The target is the flagellar protein FliT from Castellaniella sp., possibly a single domain of it. Its binding site is a largely helical surface of leucines, tyrosines and other nonpolar side chains, bordered by charged residues and a loop.

Target sequence: MNSPTHASAPSSPIPEARTLLQYQNIALLSGKMLSLARTYQWDDLLGVYGHYAEAVHDLKDLPSTAPANQHQTRRLLHRTLEHDARLRALLNPEIARLGHLLGHDRRKKSLLRQYGAPQPTPLA

Starting minibinder, 83 residues: QERLLRFLESALEEFEEEDDDEDEDEEVEQAQAALAMIARLAESGEDGEEDVRRSIRELLRRALSLLLSYNSRQLERHFDARQ

Folding the sequences together gives this model.
Amino acid sequence: MNSPTHASAPSSPIPEARTLLQYQNIALLSGKMLSLARTYQWDDLLGVYGHYAEAVHDLKDLPSTAPANQHQTRRLLHRTLEHDARLRALLNPEIARLGHLLGHDRRKKSLLRQYGAPQPTPLA
Amino acid sequence: QERLLRFLESALEEFEEEDDDEDEDEEVEQAQAALAMIARLAESGEDGEEDVRRSIRELLRRALSLLLSYNSRQLERHFDARQ
């Protein structure tokens, strides 16, 4: 469905309202990710993460929020960051173990680059 | 499958090590692709060895944690730039 360039002018020409709506969507998605992680629904979580990441990326193309919406946008940002911090805290015990793997994998990565040939088996 | 896992581990290590100011979009896309591949391995790997399944879950958590940290920085940059 194409957005009508003329009929949708009130909903399209207010970029600050689009920014507020995007922050609302991002906050909802981050809350859903946290809820899914707490209930071990990893497949659904990763799907929601895809939408969350896209929404955050799309913010780069959106301008600032109107001054009247600044407080609401700030609250949405803080809520999103709180969800993110809690979600990453659920992942926190695994980070120390991955740190061990990181050191080992870094050495392997350097050797692969030294040969200049890719070694990705999955491409086959 | 173990070779795919090792490749994905290396991709995540590279993403975490790189200076993220340049080429961030490409590195982010590679990390997101790695997350998607790890997720698919988690689905199909449920009938694999326990050590492999555990490694897949650990990679999944690591990939997600790294990407969430990146997304949080992007959110803060947008909010600060708007002021």

The structures and binding outcomes described here are all predictions, with no experimental measurement behind them.

The starting binder engages mainly through its third helix, where Leu64, Leu67, Leu68 and Asn71 gather around target Tyr49, and Leu75, His78 and Phe79 extend the interface toward target Tyr23 and Leu77. Its second helix adds Leu35, against target Leu46 and Tyr49. Each candidate is made from, and compared with, the best design so far, called the template. Mutations carry forward only when a candidate becomes the template.

Candidate 1 changes aspartate 25 to asparagine and alanine 39 to valine, and ranks level with the template. The salt bridge to target Lys60 fades to a marginal contact, while Val39 settles against target Leu46 and the binder shifts. The loss and the gain may offset each other.

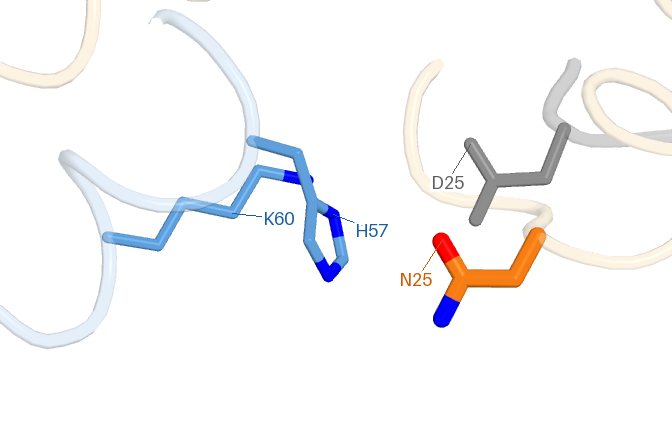
Aspartate 25 (old side chain, gray) to asparagine (new, orange), with target His57 and Lys60 in blue. These views use one predicted model apiece and draw its polar contacts as dashes; the text follows the consensus of the predictions, so the two can differ.

Candidate 2, tyrosine 70 to phenylalanine and phenylalanine 79 to tyrosine, leaves predicted binding about the same. Position 70 gives up only a glancing contact with target Lys60. Although the pose moves, Tyr79 covers target Thr73, Arg74 and Leu77 as phenylalanine does.

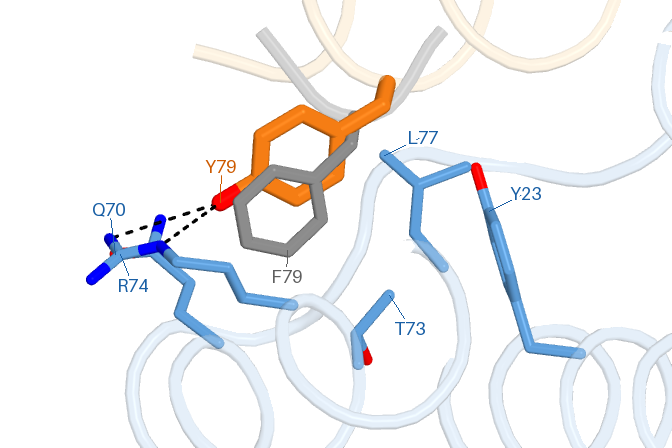
Phenylalanine 79 to tyrosine, beside target Thr73, Arg74 and Leu77.

Candidate 3 mutates leucine 4 to tyrosine and serine 10 to glutamate, and is expected neither to help nor to hurt. The binder shifts, but both positions lie in its first helix and have no lasting target contact before or after.

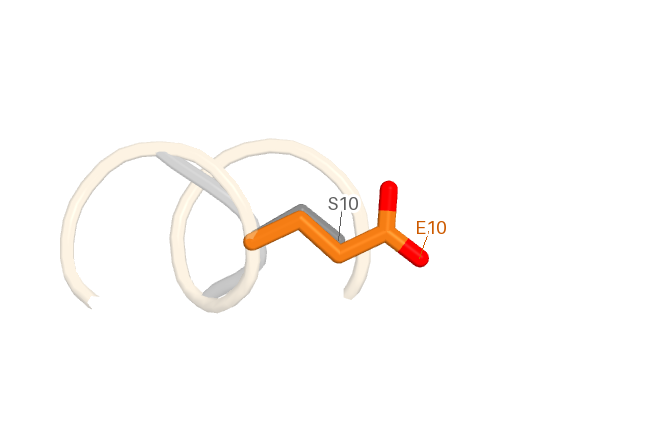
Serine 10 to glutamate, with the old binder overlaid on the new pose and no target residue nearby.

With glutamate 9 to aspartate and glutamate 14 to aspartate, candidate 4 is comparable by the score. These first-helix side chains shorten but keep their charge, and neither length steadily engages the target.

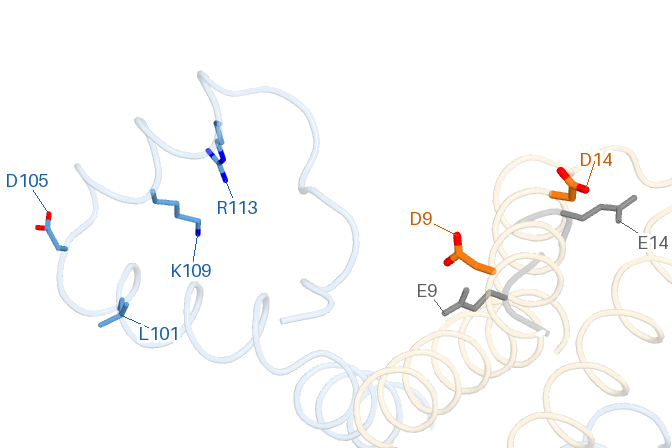
Glutamates 9 and 14 to aspartate, shown with target Leu101, Asp105, Lys109 and Arg113.

Candidate 5 combines glutamate 58 to aspartate with phenylalanine 79 to tyrosine, and its rank is essentially unchanged. In the third helix, Asp58 meets target Leu98 instead of sitting near the like-charged Glu94, and Tyr79 keeps the old ring's partners. Elsewhere, binder Asp25 loses its salt bridge to target Lys60.

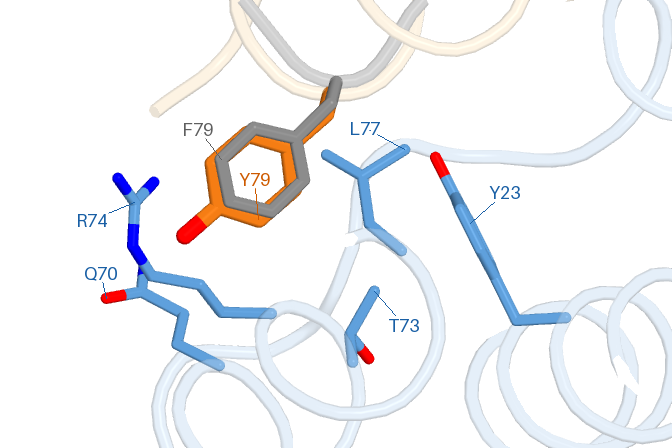
Phenylalanine 79 to tyrosine, among target Tyr23, Thr73, Arg74 and Leu77.

Candidate 6, glutamate 58 to lysine and arginine 82 to lysine, is predicted to strengthen binding and becomes the template. Lys58 finds no stable partner but removes a negative charge near target Glu94. Lys82 only grazes target Ser64, where arginine rests more fully. Relief of repulsion is plausible, but Asp58 also escapes Glu94 without a gain, and neither mutation is tested alone.

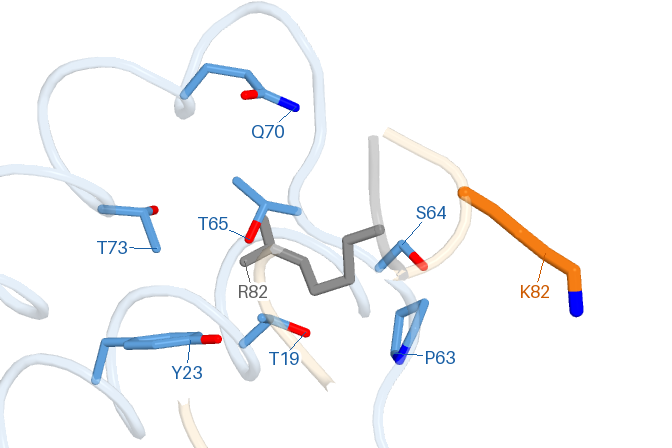
Arginine 82 to lysine, near target Pro63, Ser64 and Thr65.

Candidate 7 changes leucine 35 to glutamate and asparagine 71 to alanine, and ranks lower. Glu35 trades nonpolar packing against target Leu46 and Tyr49 for a hydrogen bond to Tyr49. Ala71 still meets target Tyr52 and Val56 but cannot make asparagine's hydrogen bond to Tyr49. The pose shifts, and either loss could be responsible.

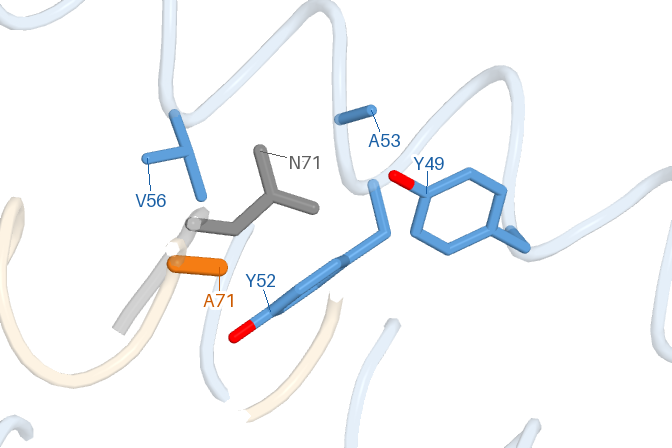
Asparagine 71 to alanine, with target Tyr49, Tyr52, Ala53 and Val56.

In candidate 8, leucine 68 to isoleucine and leucine 75 to phenylalanine make little difference to predicted binding. Ile68 leaves target Met33 and Tyr52 and picks up Asp84. The larger Phe75 leaves target Val56 but reaches Tyr23, Leu59 and Thr80, so hydrophobic packing appears to be redistributed without net benefit.

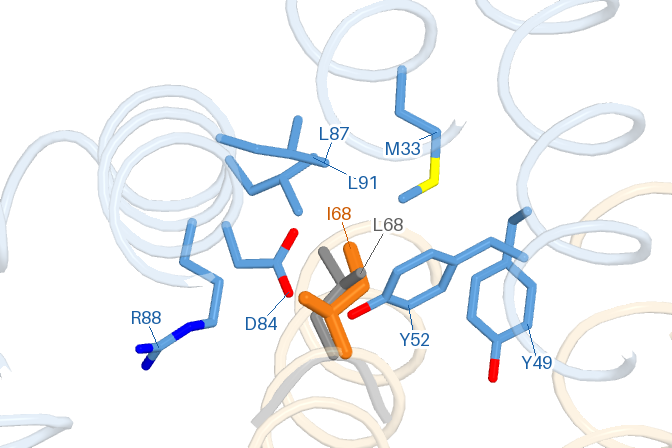
Leucine 68 to isoleucine, among target Met33, Tyr49, Tyr52, Asp84 and Leu87.

Candidate 9 carries leucine 35 to phenylalanine and alanine 81 to glycine, and is expected to hurt binding. Phe35 retains target Leu46 and Tyr49, and position 81 still skims target Ser64, so the contacts do not explain the result. The ring may fit less well, or the flexible glycine may loosen the end of the helix.

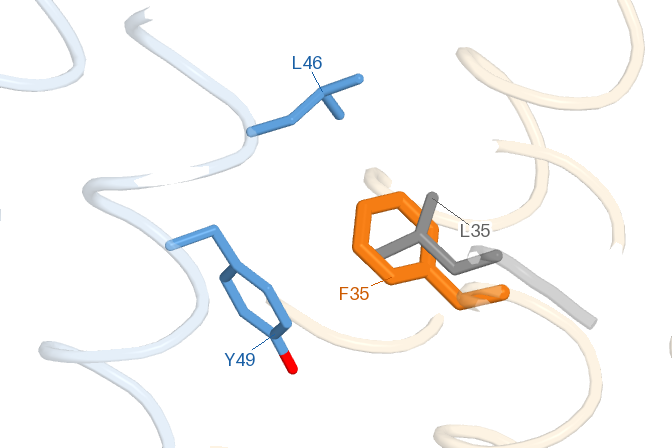
Leucine 35 to phenylalanine, against target Leu46 and Tyr49.

Candidate 10 mutates arginine 62 to lysine and leucine 68 to phenylalanine, and the modelled interface deteriorates sharply. Position 62 has no steady partner in either form. Phe68 stays among target Met33, Tyr49, Leu87 and Arg88, exchanging Tyr52 for Leu91. Since the isoleucine candidate also loses Tyr52 yet holds its rank, the ring's bulk is the likelier cause.

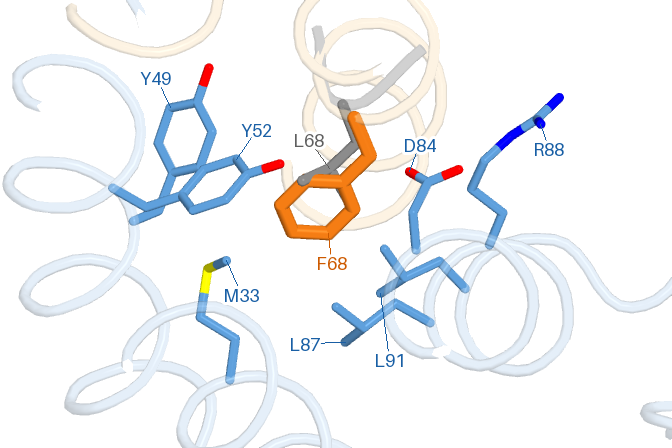
Leucine 68 to phenylalanine, surrounded by target Met33, Tyr49, Tyr52, Leu87 and Leu91.

Candidate 11, leucine 64 to isoleucine and glutamate 76 to lysine, ranks alongside the template. Ile64 preserves the nonpolar contacts with target Tyr49 and Leu91. Position 76 leans on target Leu81 with either charge, suggesting that the side chain's carbon portion makes this contact.

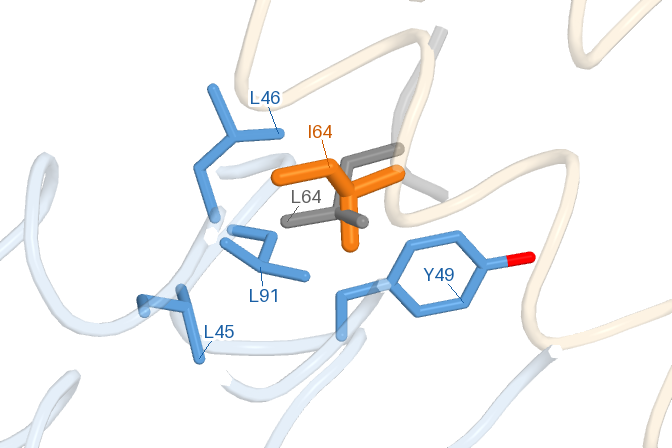
Leucine 64 to isoleucine, with target Leu45, Leu46, Tyr49 and Leu91.

Histidine 78 to tryptophan and lysine 82 to tyrosine, in candidate 12, are predicted to weaken binding greatly. His78 hydrogen-bonds to target Tyr23 and to the loop backbone at Leu62 and Pro63, whereas Trp78 simply lies against Leu59 and Lys60. Tyr82 makes fuller contact with target Ser64. Lost polar contacts, or the bulk of two large rings beside the loop, may account for the drop.

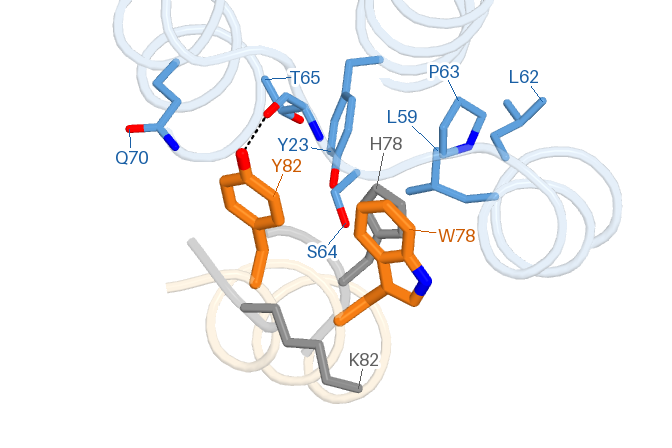
Histidine 78 to tryptophan and lysine 82 to tyrosine, near target Tyr23, Leu59, Leu62, Pro63 and Ser64.

Candidate 13 changes asparagine 71 to histidine and phenylalanine 79 to tyrosine, and the modelled interface improves, making it the template. His71 keeps the hydrogen bond to target Tyr49 and now also packs against that residue and Ala53, while leaving Val56. Tyr79 packs against target Tyr23 in place of a backbone hydrogen bond. Binder Gln32 gains a hydrogen bond to target Tyr49, though binder His78 loses its bonds to the loop. Tyr79 brings no gain in two earlier pairings, which points to His71 or the combination without proving either.

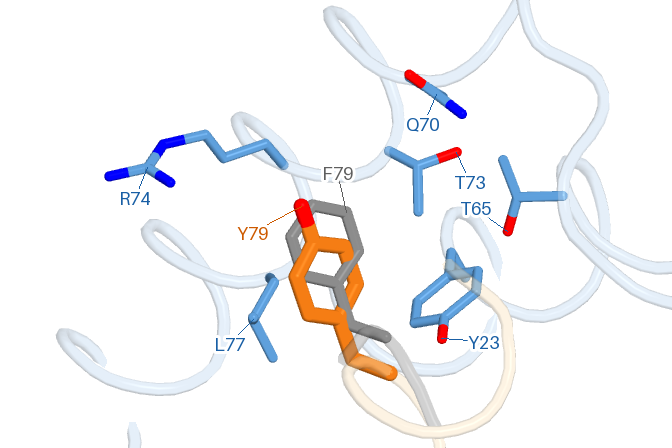
Phenylalanine 79 to tyrosine, alongside target Tyr23, Thr73, Arg74 and Leu77.

Candidate 14, leucine 35 to glutamate and arginine 62 to asparagine, is far inferior by the score. Glu35 touches and hydrogen-bonds to target Tyr49 but abandons Leu46, while Asn62 only brushes target Asn92 and Ile95. The pose moves, and binder Gln32 and Leu68 lose their hold on Tyr49. Both candidates containing Glu35 rank lower, suggesting that a carboxylate suits this nonpolar patch poorly.

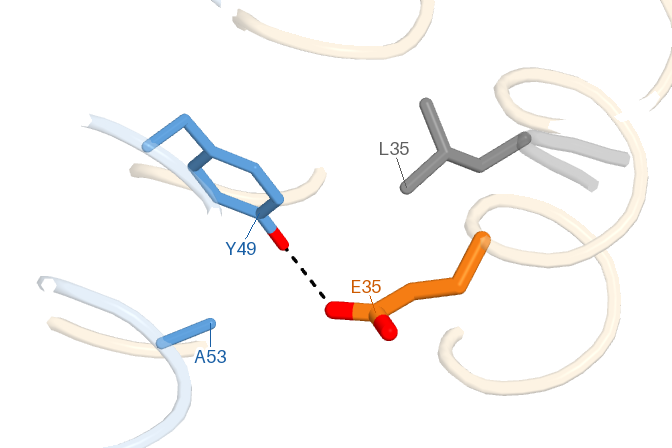
Leucine 35 to glutamate near target Tyr49 and Ala53, with the old binder overlaid on the new pose.

With leucine 64 to phenylalanine and glutamate 76 to tryptophan, candidate 15 ranks lower. Both rings keep the earlier partners, with Phe64 adding target Leu87 and Trp76 adding target Leu77. However, binder Leu68 parts from target Tyr49 and Tyr52, and binder Leu75 exchanges target Tyr23 for Val56. The added bulk may disturb neighbours that already fit well.

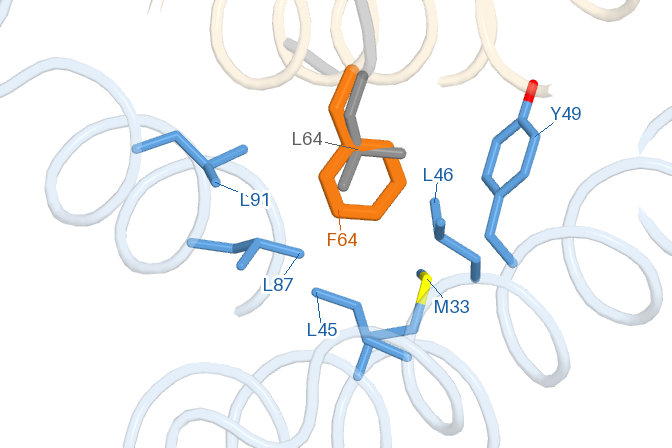
Leucine 64 to phenylalanine, among target Leu45, Tyr49, Leu87 and Leu91.

Candidate 16 mutates leucine 60 to methionine and arginine 61 to valine, and predicted binding holds steady. Met60 firms up a faint contact with target Leu46 and reaches Trp42, while Val61 keeps target Leu91 and adds Trp42, Glu94 and Ile95. In the shifted pose, binder Asp51 forms a salt bridge with target Lys109. The contacts do not reveal why this wider footprint brings no gain.

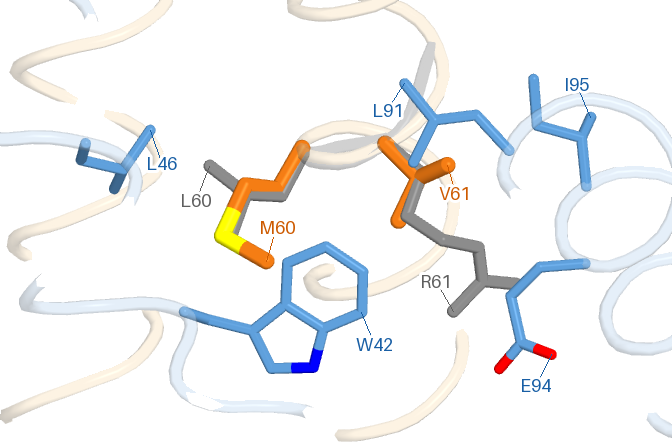
Leucine 60 to methionine and arginine 61 to valine near target Trp42, Leu46 and Leu91, with the old binder overlaid on the new pose.

Candidate 17, arginine 54 to leucine and glutamate 76 to isoleucine, ranks about the same as the template. Position 54 remains without a steady partner, and Ile76 takes over glutamate's contact with target Leu81, again suggesting that charge matters little there.

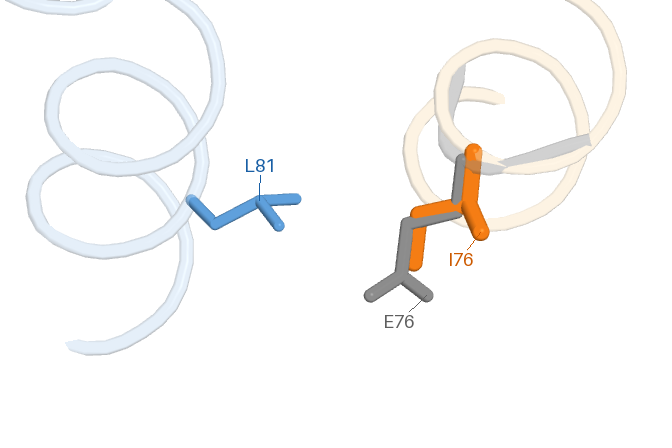
Glutamate 76 to isoleucine, beside target Leu81.

The best design overall is candidate 13, which ranks far higher than the start and has a confidently predicted interface. It carries glutamate 58 to lysine, asparagine 71 to histidine, phenylalanine 79 to tyrosine and arginine 82 to lysine.

Final sequence: QERLLRFLESALEEFEEEDDDEDEDEEVEQAQAALAMIARLAESGEDGEEDVRRSIRKLLRRALSLLLSYHSRQLERHYDAKQ

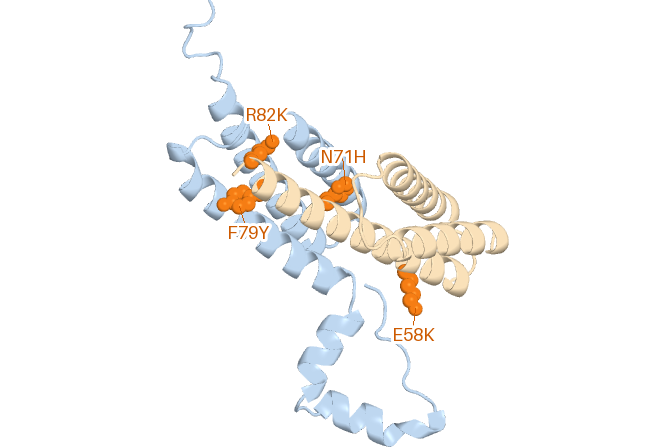
The final complex, with the target pale blue, the binder pale orange and the side chains that differ from the start as orange spheres.

Against this target, the predictions favor a helix with medium-sized aliphatic side chains at binder positions 64 and 68 and a hydrophobic one at 75, supported by Leu35 from the adjacent helix. Target Tyr49 is the hub, enclosed by binder Leu35, Leu64, Leu67 and Leu68 and hydrogen-bonded by Gln32 and His71. His71 is favored together with an aromatic Tyr79, and Lys58 together with Lys82. In the final model, Lys82 hydrogen-bonds to the target backbone at Leu59, Leu62 and Thr65, while binder His78 rests against target Leu59 and Lys60. The tested first-helix positions and the charge at 76 appear permissive.

The predictions disfavor glutamate at 35 most consistently. They also argue against phenylalanine at 68, large rings at both 78 and 82 or at both 64 and 76, and Phe35 with Gly81, although all of this evidence comes from paired mutations. Preserving the fit around target Tyr49 appears to matter more than enlarging the interface.